# Shaping a minibinder against a thioredoxin family protein

The target was a thioredoxin family protein from a Dependentiae bacterium. Its binding site combined a helical face, bearing both nonpolar side chains and lysines, with neighbouring loops and a glutamate on a strand. No binding measurements were involved here, and every structure and effect was predicted.

Target sequence: MNFKTIALTFVLCSTSLLLAHPTYLTSVEKYNSLFNSSKPMITMYTSPSCGPCMQMKPDFYKASNTHTDISFCLVEINKPEMKDLTQRLQIQSIPTIILSCDGKIIARTRGRLTKRELEQEITQFKDALAQRSKKSQETTKKLVPSADKNVKKAPVVRK

Starting minibinder, 66 residues: SSEETFLGYYDYLKDNFREGGISRRQIREVEREVELVEQGRATPASLRRQIQLMDRTFREWNIANN

The two are predicted to dock like this:
């Protein structure tokens, strides 16, 4: 009577979000929910008046359709409701890309990325997450030293 | 350059217009502006502004549906 209905409802809840373009975040609460979740997240900080940001958007949107295992999000720095977040993260230039998972920033890149550079960042991000998962399952001895090297491999700050 | 990349963004919006709330009229308006710029009768800045209006439509649709 009840178990088949529950299973069907459970399956239907997730499919529509996988077809969407990147999500514009309009509240810090929604950002925090995604940032702290176990699903990997890539956030682009942007504004409507930013030419280099507009140059990146097609590649960012196309990547969101290819990498459906990652939440692609947009934050507009010109929106007052996001100001506390963008100030806390010290977003000093746009576009900026922050790659995160499980409440941790994994990588950060300032400035416009080409299509190839964006895909390279995403691939490196997925590889880093996969290696963390394998090391967690196999042995604890090899997980501890990676934290410092992960910081050193963090996004290049542009000069 | 920035003009090429704005036209690349326009091409994306055009190809995905149904998923972003963009009307065929907006597409026709940008196509007309492209022609005017090619003829020297409008500026690249005017074309960029038209594309930014399409981006605003696309963004507002995203917020309403996500």
């Amino acid at each position: 009577m009840n178990f088949k209905t529950i299973a069907l409802t459970f399956v239907l809840c997730s499919t529509s979000l996988l077809l969407a373009h990147p999500t514009y975040l309009t509240s810090v609460e929604k950002y925090n929910s995604l940032f702290n979740s176990s699903k990997p997240m890539i956030t682009m900080y942007t504004s409507p008046s930013c030419g280099p940001c507009m140059q990146m958007k097609p590649d960012f949107y196309k990547a969101s359709n290819t990498h459906t295992d990652i939440s692609f999000c947009l934050v507009e720095i010109n929106k007052p409701e996001m100001k506390d977040l963008t100030q806390r993260l010290q977003i000093q230039s746009i576009p900026t890309i922050i790659l995160s998972c499980d409440g941790k920033i994994i990588a950060r890149t300032r400035g416009r990325l080409t299509k190839r550079e964006l895909e390279q960042e995403i691939t490196q991000f997925k590889d880093a997450l996969a290696q963390r998962s394998k090391k967690s399952q196999e042995t604890t001895k090899k997980l501890v030293p990676s934290a410092d090297k992960n910081v050193k491999k963090a996004p290049v700050v542009r000069k | 350059s920035s003009e090429e990349t704005f036209l690349g963004y326009y091409d994306y919006l055009k190809d995905n217009f149904r998923e972003g709330g963009i009307s065929r009229r907006q597409i026709r308006e940008v196509e007309r502006e492209v022609e005017l710029v090619e003829q020297g009768r409008a500026t690249p800045a005017s074309l960029r502004r038209q594309i930014q209006l399409m981006d605003r439509t696309f963004r507002e649709w995203n917020i309403a549906n996500n």

At the outset, Thr5, Phe6, Tyr9 and Tyr12 of binder helix 1 lay along the target stretch from Gly51 to Lys62. Binder helix 3 rested Phe58 against target His21 and Tyr61, and formed salt bridges from Asp55 to target Lys57 and from Arg59 to target Glu76. Each mutant was built on, and compared with, the best design so far, called the current lead. All mutations were in the binder.

## Helix 1 and the rim of the site

Applied to the starting design, p.Tyr9Phe was predicted to be about neutral for binding and was not kept. Binder Tyr9 had lain against target Met54, Lys57 and Pro58. Without its hydroxyl, the ring retained the latter two and exchanged Met54 for target Tyr61, suggesting that the hydroxyl mattered little in this setting.

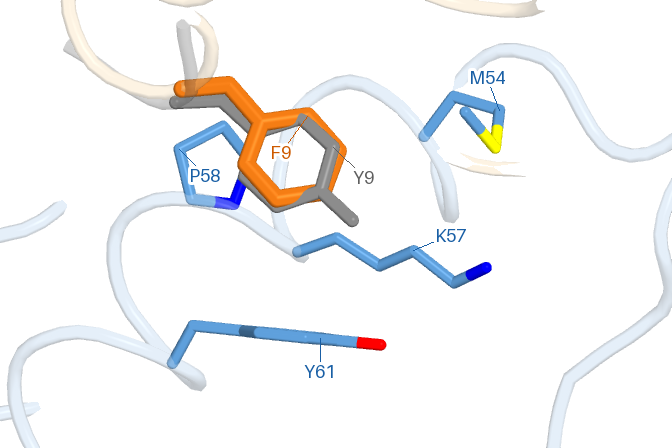
The p.Tyr9Phe site with target Met54, Lys57, Pro58 and Tyr61, the old binder overlaid on the new pose (old side chain gray, new orange, target residues blue). In every panel, a dashed line is a polar contact in that particular model; only those that persist from model to model count as bonds in the text.

The p.Ser2Val/p.Gln52Leu mutant was modelled as about as good a binder as the current lead, which stayed in place. Position 2 in helix 1 lost a glancing contact with target Gln55. In helix 3, leucine could not reproduce the hydrogen bond from Gln52 to the backbone of target Pro48 and merely grazed that residue. Neither interaction appeared essential.

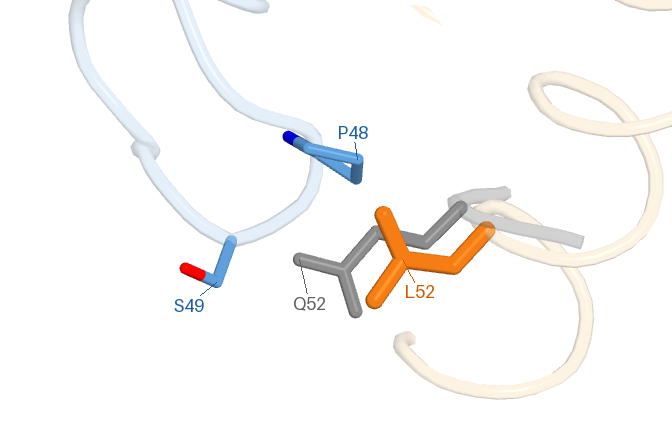
The p.Gln52Leu site beside target Pro48 and Ser49.

Engagement with the target was predicted to intensify in p.Glu4Gln/p.Asn66Gln, which became the current lead. Position 4 in helix 1 made no lasting contact before or after. The longer Gln66 at the binder's end settled against target Thr23, which asparagine had only brushed. Elsewhere, binder Thr5 reached target Gly51, while binder Asn62 lost its hold on target Pro22 and Tyr24. Neither mutation could be credited separately.

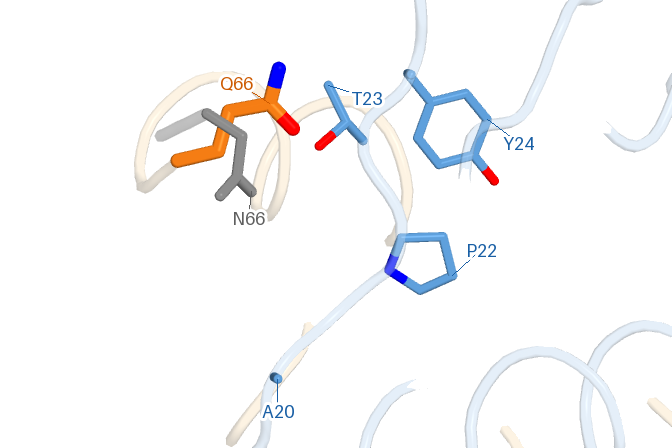
The p.Asn66Gln site with target Ala20, Pro22, Thr23 and Tyr24.

The p.Tyr9Phe/p.Asn16Ser/p.Gln50Phe mutant was expected to bind far more tightly than the current lead and replaced it. The binder shifted, carrying ring 9 from target Met54, Lys57 and Pro58 to target His21 and Tyr61, and binder Asn62 regained its hydrogen bonds to the target backbone. Binder loop position 16 lost a faint contact with target Leu19, and position 50 in helix 3 remained without a steady partner. Since p.Tyr9Phe alone had been neutral earlier, the gain probably depended on the combination or its background.

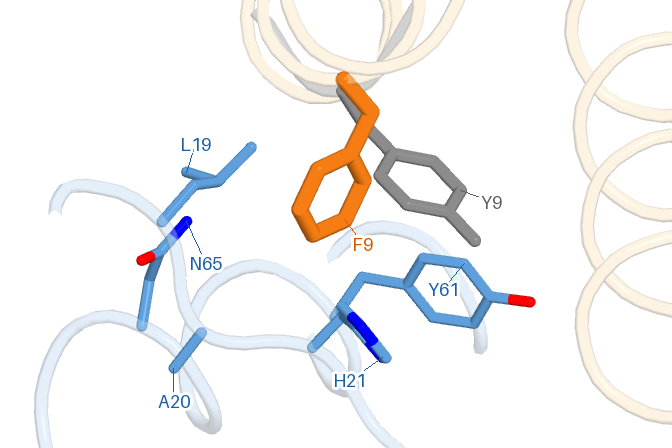
The p.Tyr9Phe site with target Leu19, His21, Tyr61 and Asn65, the old binder overlaid on the new pose.

## Helix 3 and the adjoining contacts

In p.Ser2Trp/p.Thr5Leu/p.Asp55Gln, predicted recognition of the target was far poorer than in the current lead. In that lead, binder Ser2 and Thr5 touched target Pro58 and Lys62, respectively, while binder Asp55 paired with target Lys57 and hydrogen-bonded to target Tyr24 and Tyr61. The mutant could not be placed reliably. Loss of the negative charge was a plausible cause, but so was added bulk on helix 1.

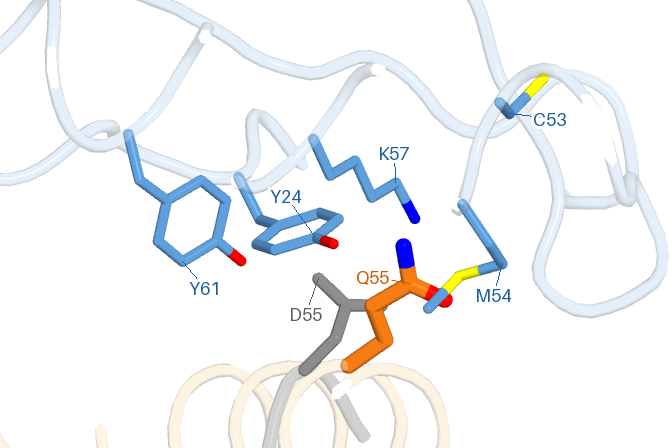
The p.Asp55Gln site with target Tyr24, Met54, Lys57 and Tyr61, the mutant overlaid on the earlier pose.

Applied to the current lead, p.Phe58Thr/p.Arg59Val/p.Ile63His was computed to disfavor binding strongly, and no dependable complex emerged. All three original side chains had leaned on target Tyr24. Binder Phe58 had also met target His21 and Tyr61, and Arg59 had paired with target Glu76. Removing an aromatic ring and a salt bridge together probably stripped helix 3 of much of its support.

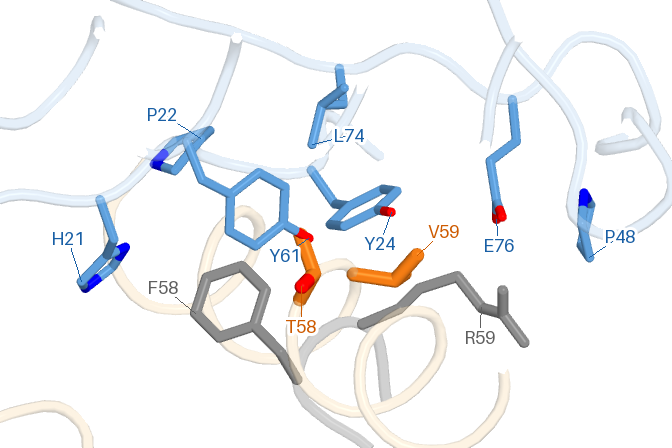
The p.Phe58Thr/p.Arg59Val sites with target His21, Tyr24, Tyr61 and Glu76, the mutant overlaid on the earlier pose.

The p.Ile63Glu mutant was modelled as a better binder and became the current lead. Isoleucine had rested on target Tyr24 and Thr26. Glutamate kept the Thr26 contact and added a salt bridge to target Lys79, a charge match that probably contributed to the gain. Binder Arg59 lost its bridge to target Glu76, but binder Thr5 now met target Met54 and Gln55, and binder Gln52 bonded to the backbone of target Pro48.

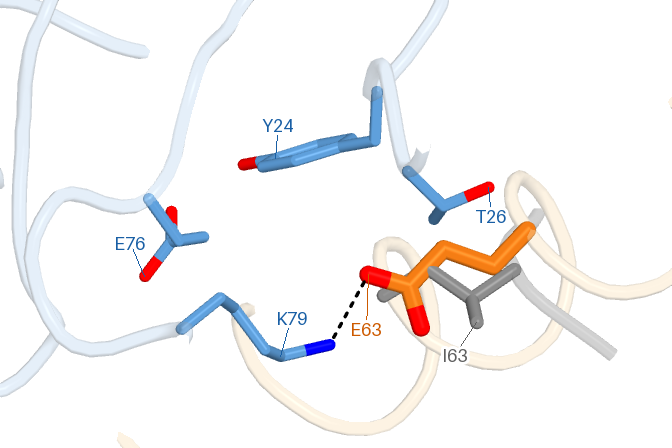
The p.Ile63Glu site with target Tyr24, Thr26, Glu76 and Lys79.

Engagement was predicted to fade sharply with p.Asn62Asp, which was set aside. Binder Asn62 had hydrogen-bonded to the backbone of target Pro22 and Tyr24. Aspartate, whose charged side chain cannot donate a hydrogen bond, kept the Tyr24 bond and touched target Thr23 but lost Pro22. The binder also moved, drawing its Thr5 and Phe9 off target Met54, so the cost may have extended well beyond the mutated position.

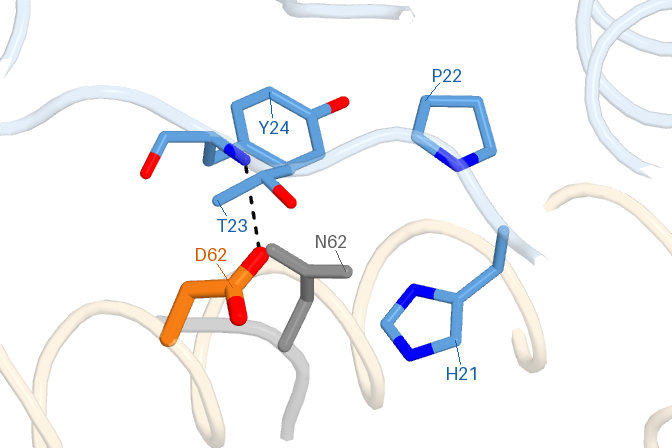
The p.Asn62Asp site with target His21, Pro22, Thr23 and Tyr24.

The p.Phe9Trp/p.Glu19Ser/p.Gln52Tyr mutant was expected to bind far less tightly than the current lead. By this stage binder Phe9 nestled among target Met54, Lys57, Pro58 and Tyr61, whereas tryptophan met target His21 and Tyr61 in a displaced complex. Binder Tyr52 traded the bond to target Pro48 for contact with target Met54, and loop position 19 no longer grazed target His21. The larger rings may have fitted poorly, although no mutation was isolated.

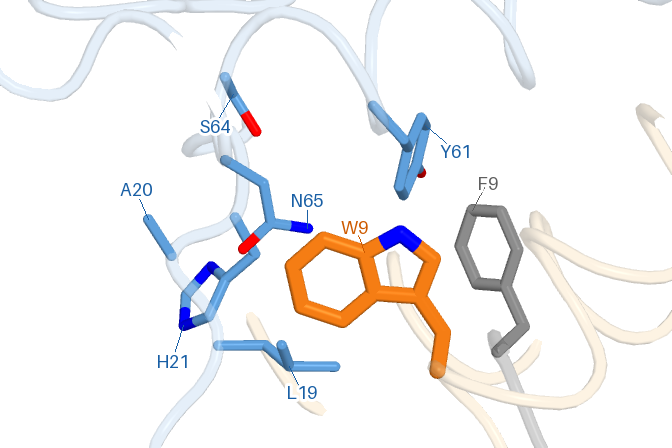
The p.Phe9Trp site with target Leu19, His21, Tyr61 and Asn65, the old binder overlaid on the new pose.

## The target loop around His21

In p.Val30Leu/p.Asn62Asp, predicted recognition was far poorer than in the current lead, and the binder found no convincing placement. Binder Val30, in helix 2, had made no stable target contact. The result agreed with that of p.Asn62Asp alone, and Leu30 evidently offered no compensation.

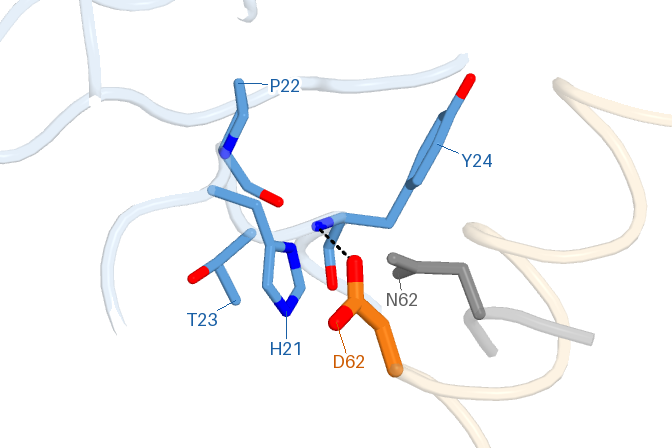
The p.Asn62Asp site beside the target segment from His21 to Tyr24.

Applied to the current lead, p.Gly20Leu/p.Asn62Asp was predicted to favor binding, and both mutations were carried forward. In the binder loop, glycine had offered no contact, whereas Leu20 reached target Leu18, as did binder Tyr12 and Ser16. Binder Asp62 hydrogen-bonded to target His21 and the Tyr24 backbone. Because p.Asn62Asp alone had fared badly on the same lead, Leu20 accounted for the reversal, probably by forming a hydrophobic cluster around target Leu18. Whether Leu20 would have done as well with Asn62 was not tested.

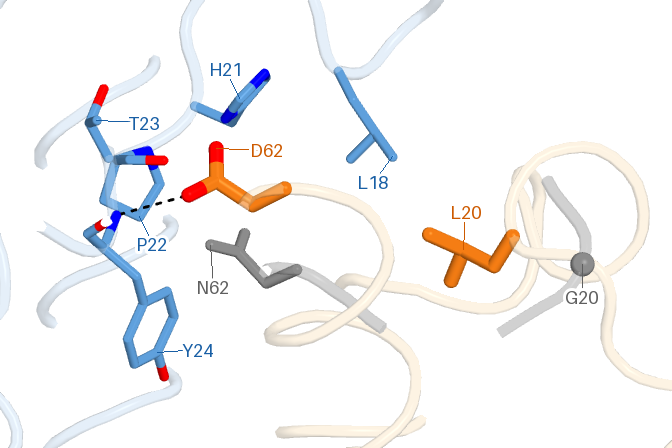
The p.Gly20Leu/p.Asn62Asp sites with target Leu18 and His21 to Tyr24.

The p.Asp15Trp/p.Glu63Met/p.Gln66Asp mutant was modelled as a far worse binder than the current lead, with no trustworthy bound arrangement. Binder Asp15, in a loop, had only skimmed target Leu17. Methionine could not preserve the salt bridge from position 63 to target Lys79, and the shorter Asp66 may have failed to reach target Thr23 and the Tyr24 backbone as glutamine had. Any of the three changes could have contributed.

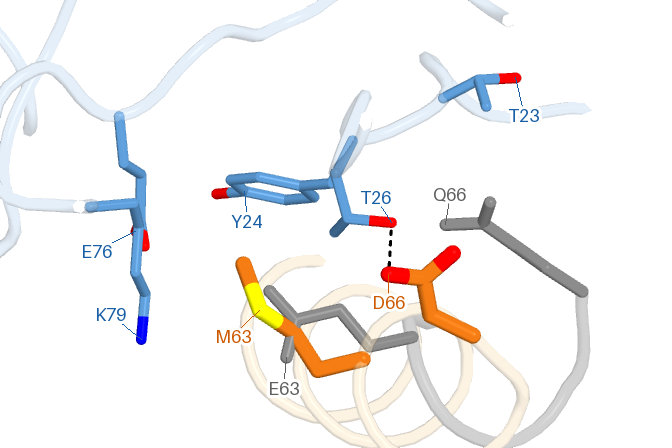
The p.Glu63Met/p.Gln66Asp sites with target Thr23, Tyr24, Thr26 and Lys79.

## The target's helical face

Engagement was predicted to weaken greatly with p.Tyr12Glu. Binder Tyr12, in helix 1, had spanned target Leu18, Tyr61, Lys62 and Asn65, hydrogen-bonding to the last. Glutamate left that helix for target Leu18 and Leu19, and the repositioned binder lost the contacts of Thr5 and Phe9 with target Met54. The broad ring apparently helped hold helix 1 in register.

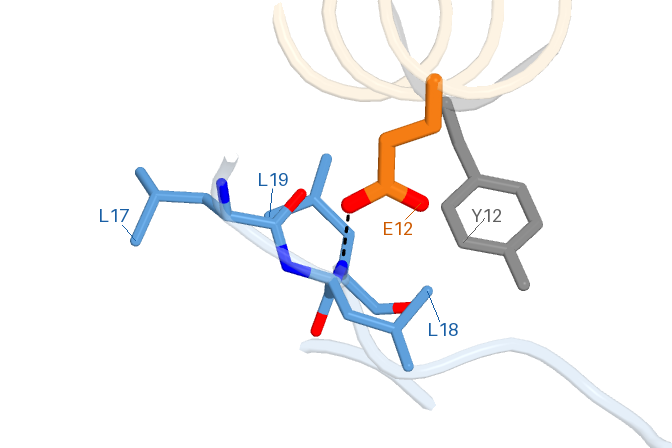
The p.Tyr12Glu site with target Leu17, Leu18 and Leu19, the old binder overlaid on the new pose.

The p.Thr5Tyr mutant was expected to bind much less tightly than the current lead. Threonine had fitted against target Met54 and Gln55. Tyrosine lay instead by target Leu19, Tyr61, Lys62 and Asn65, and the accompanying shift pulled binder Phe9 from target Met54, Lys57 and Pro58. The larger residue thus found new partners, seemingly at the expense of its neighbours' fit.

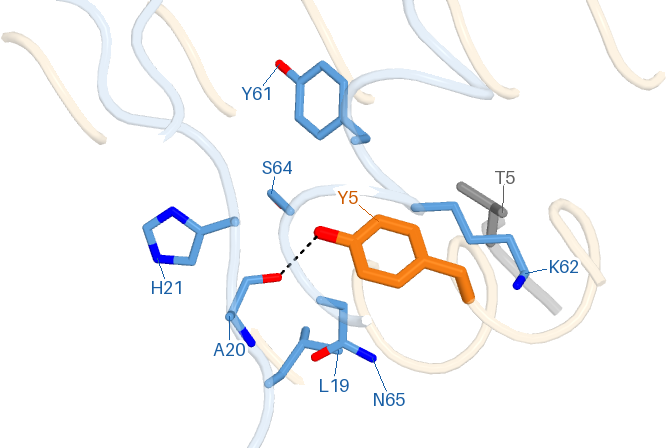
The p.Thr5Tyr site with target Leu19, Ala20, Tyr61, Lys62 and Asn65, the old binder overlaid on the new pose.

## The polar end of helix 3 and binder position 12

In p.Tyr12Met/p.Asp62Gln/p.Glu63Tyr, predicted recognition was poorer than in the current lead. Binder Met12 retained only target Tyr61 from the tyrosine's partners. Binder Gln62 still hydrogen-bonded to the target loop, while Tyr63 exchanged the salt bridge with target Lys79 for packing and a hydrogen bond to target Glu76. These contacts apparently did not repay the losses, although the mutations could not be judged individually.

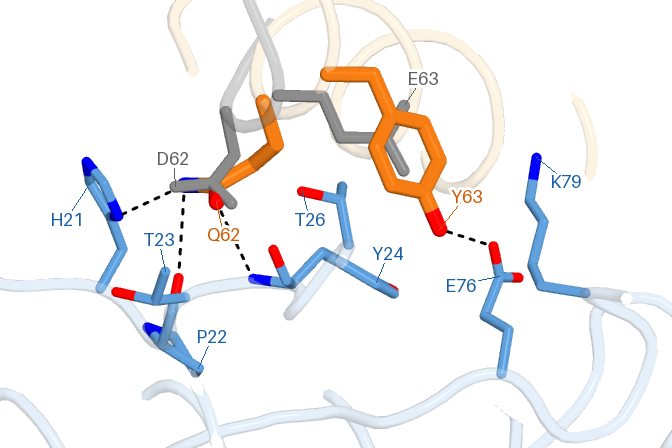
The p.Asp62Gln/p.Glu63Tyr sites with target His21, Pro22, Tyr24, Thr26, Glu76 and Lys79.

Applied to the current lead, p.Gln52Ala/p.Asp62Ser was computed to disfavor binding heavily. Alanine gave up the bond to target Pro48. Serine kept the backbone bond to target Tyr24 but lost target His21 and Thr23, and binder Thr5 and Phe9 slipped off target Met54. The earlier tolerance of Leu52 cast suspicion on position 62, though that result came from a different background.

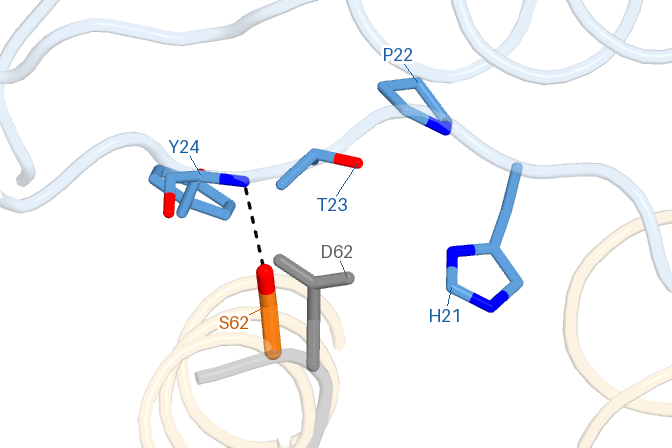
The p.Asp62Ser site with target His21, Pro22, Thr23 and Tyr24.

The p.Tyr12Lys/p.Glu63Asp mutant was modelled as a far worse binder than the current lead, and its position on the target remained uncertain. Lysine removed the binder's Tyr12 ring and would have put a positive charge near target Lys62. Aspartate preserved the charge at position 63 but, being one carbon shorter, may have fallen short of target Lys79.

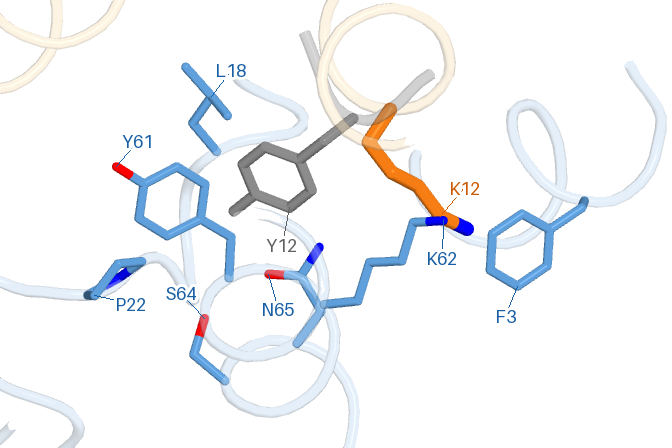
The p.Tyr12Lys site with target Leu18, Tyr61, Lys62 and Asn65, the mutant overlaid on the earlier pose.

## The assembled interface

The best design overall was p.Glu4Gln/p.Tyr9Phe/p.Asn16Ser/p.Gly20Leu/p.Gln50Phe/p.Asn62Asp/p.Ile63Glu/p.Asn66Gln. It was predicted to bind far better than the starting design, through a confidently modelled interface.

Final sequence: SSEQTFLGFYDYLKDSFRELGISRRQIREVEREVELVEQGRATPASLRRFIQLMDRTFREWDEANQ

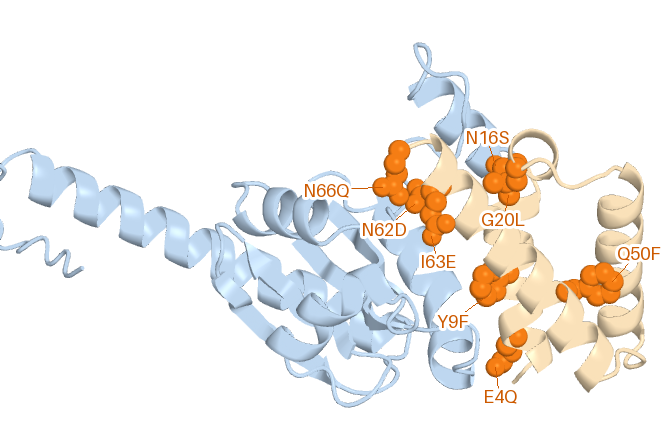
The whole final complex, with the target pale blue, the binder pale orange and side chains that differ from the start as orange spheres.

On binder helix 1, the predictions favored a small Thr5 against target Met54 and Gln55, a phenylalanine at 9 between target Met54 and Tyr61, and a tyrosine at 12 spanning target Leu18 and Asn65. In the following loop, they favored a hydrophobic leucine at 20 to cover target Leu18.

On helix 3, they favored retaining an acidic Asp55 opposite target Lys57, with the aromatic Phe58 and the long Arg59 against target Tyr24, although these were only ever changed in groups. Glutamate at 63 suited target Lys79, and the terminal Gln66 reached target Thr23 and Tyr24. Position 62 called for hydrogen bonding to the target loop, from asparagine or, only when Leu20 was present, aspartate.

The predictions argued against tyrosine at binder position 5 and glutamate at 12. Less directly, they discouraged other nonaromatic residues at 12, tryptophan at 9, and removal of the acidic side chains that met the target's lysines.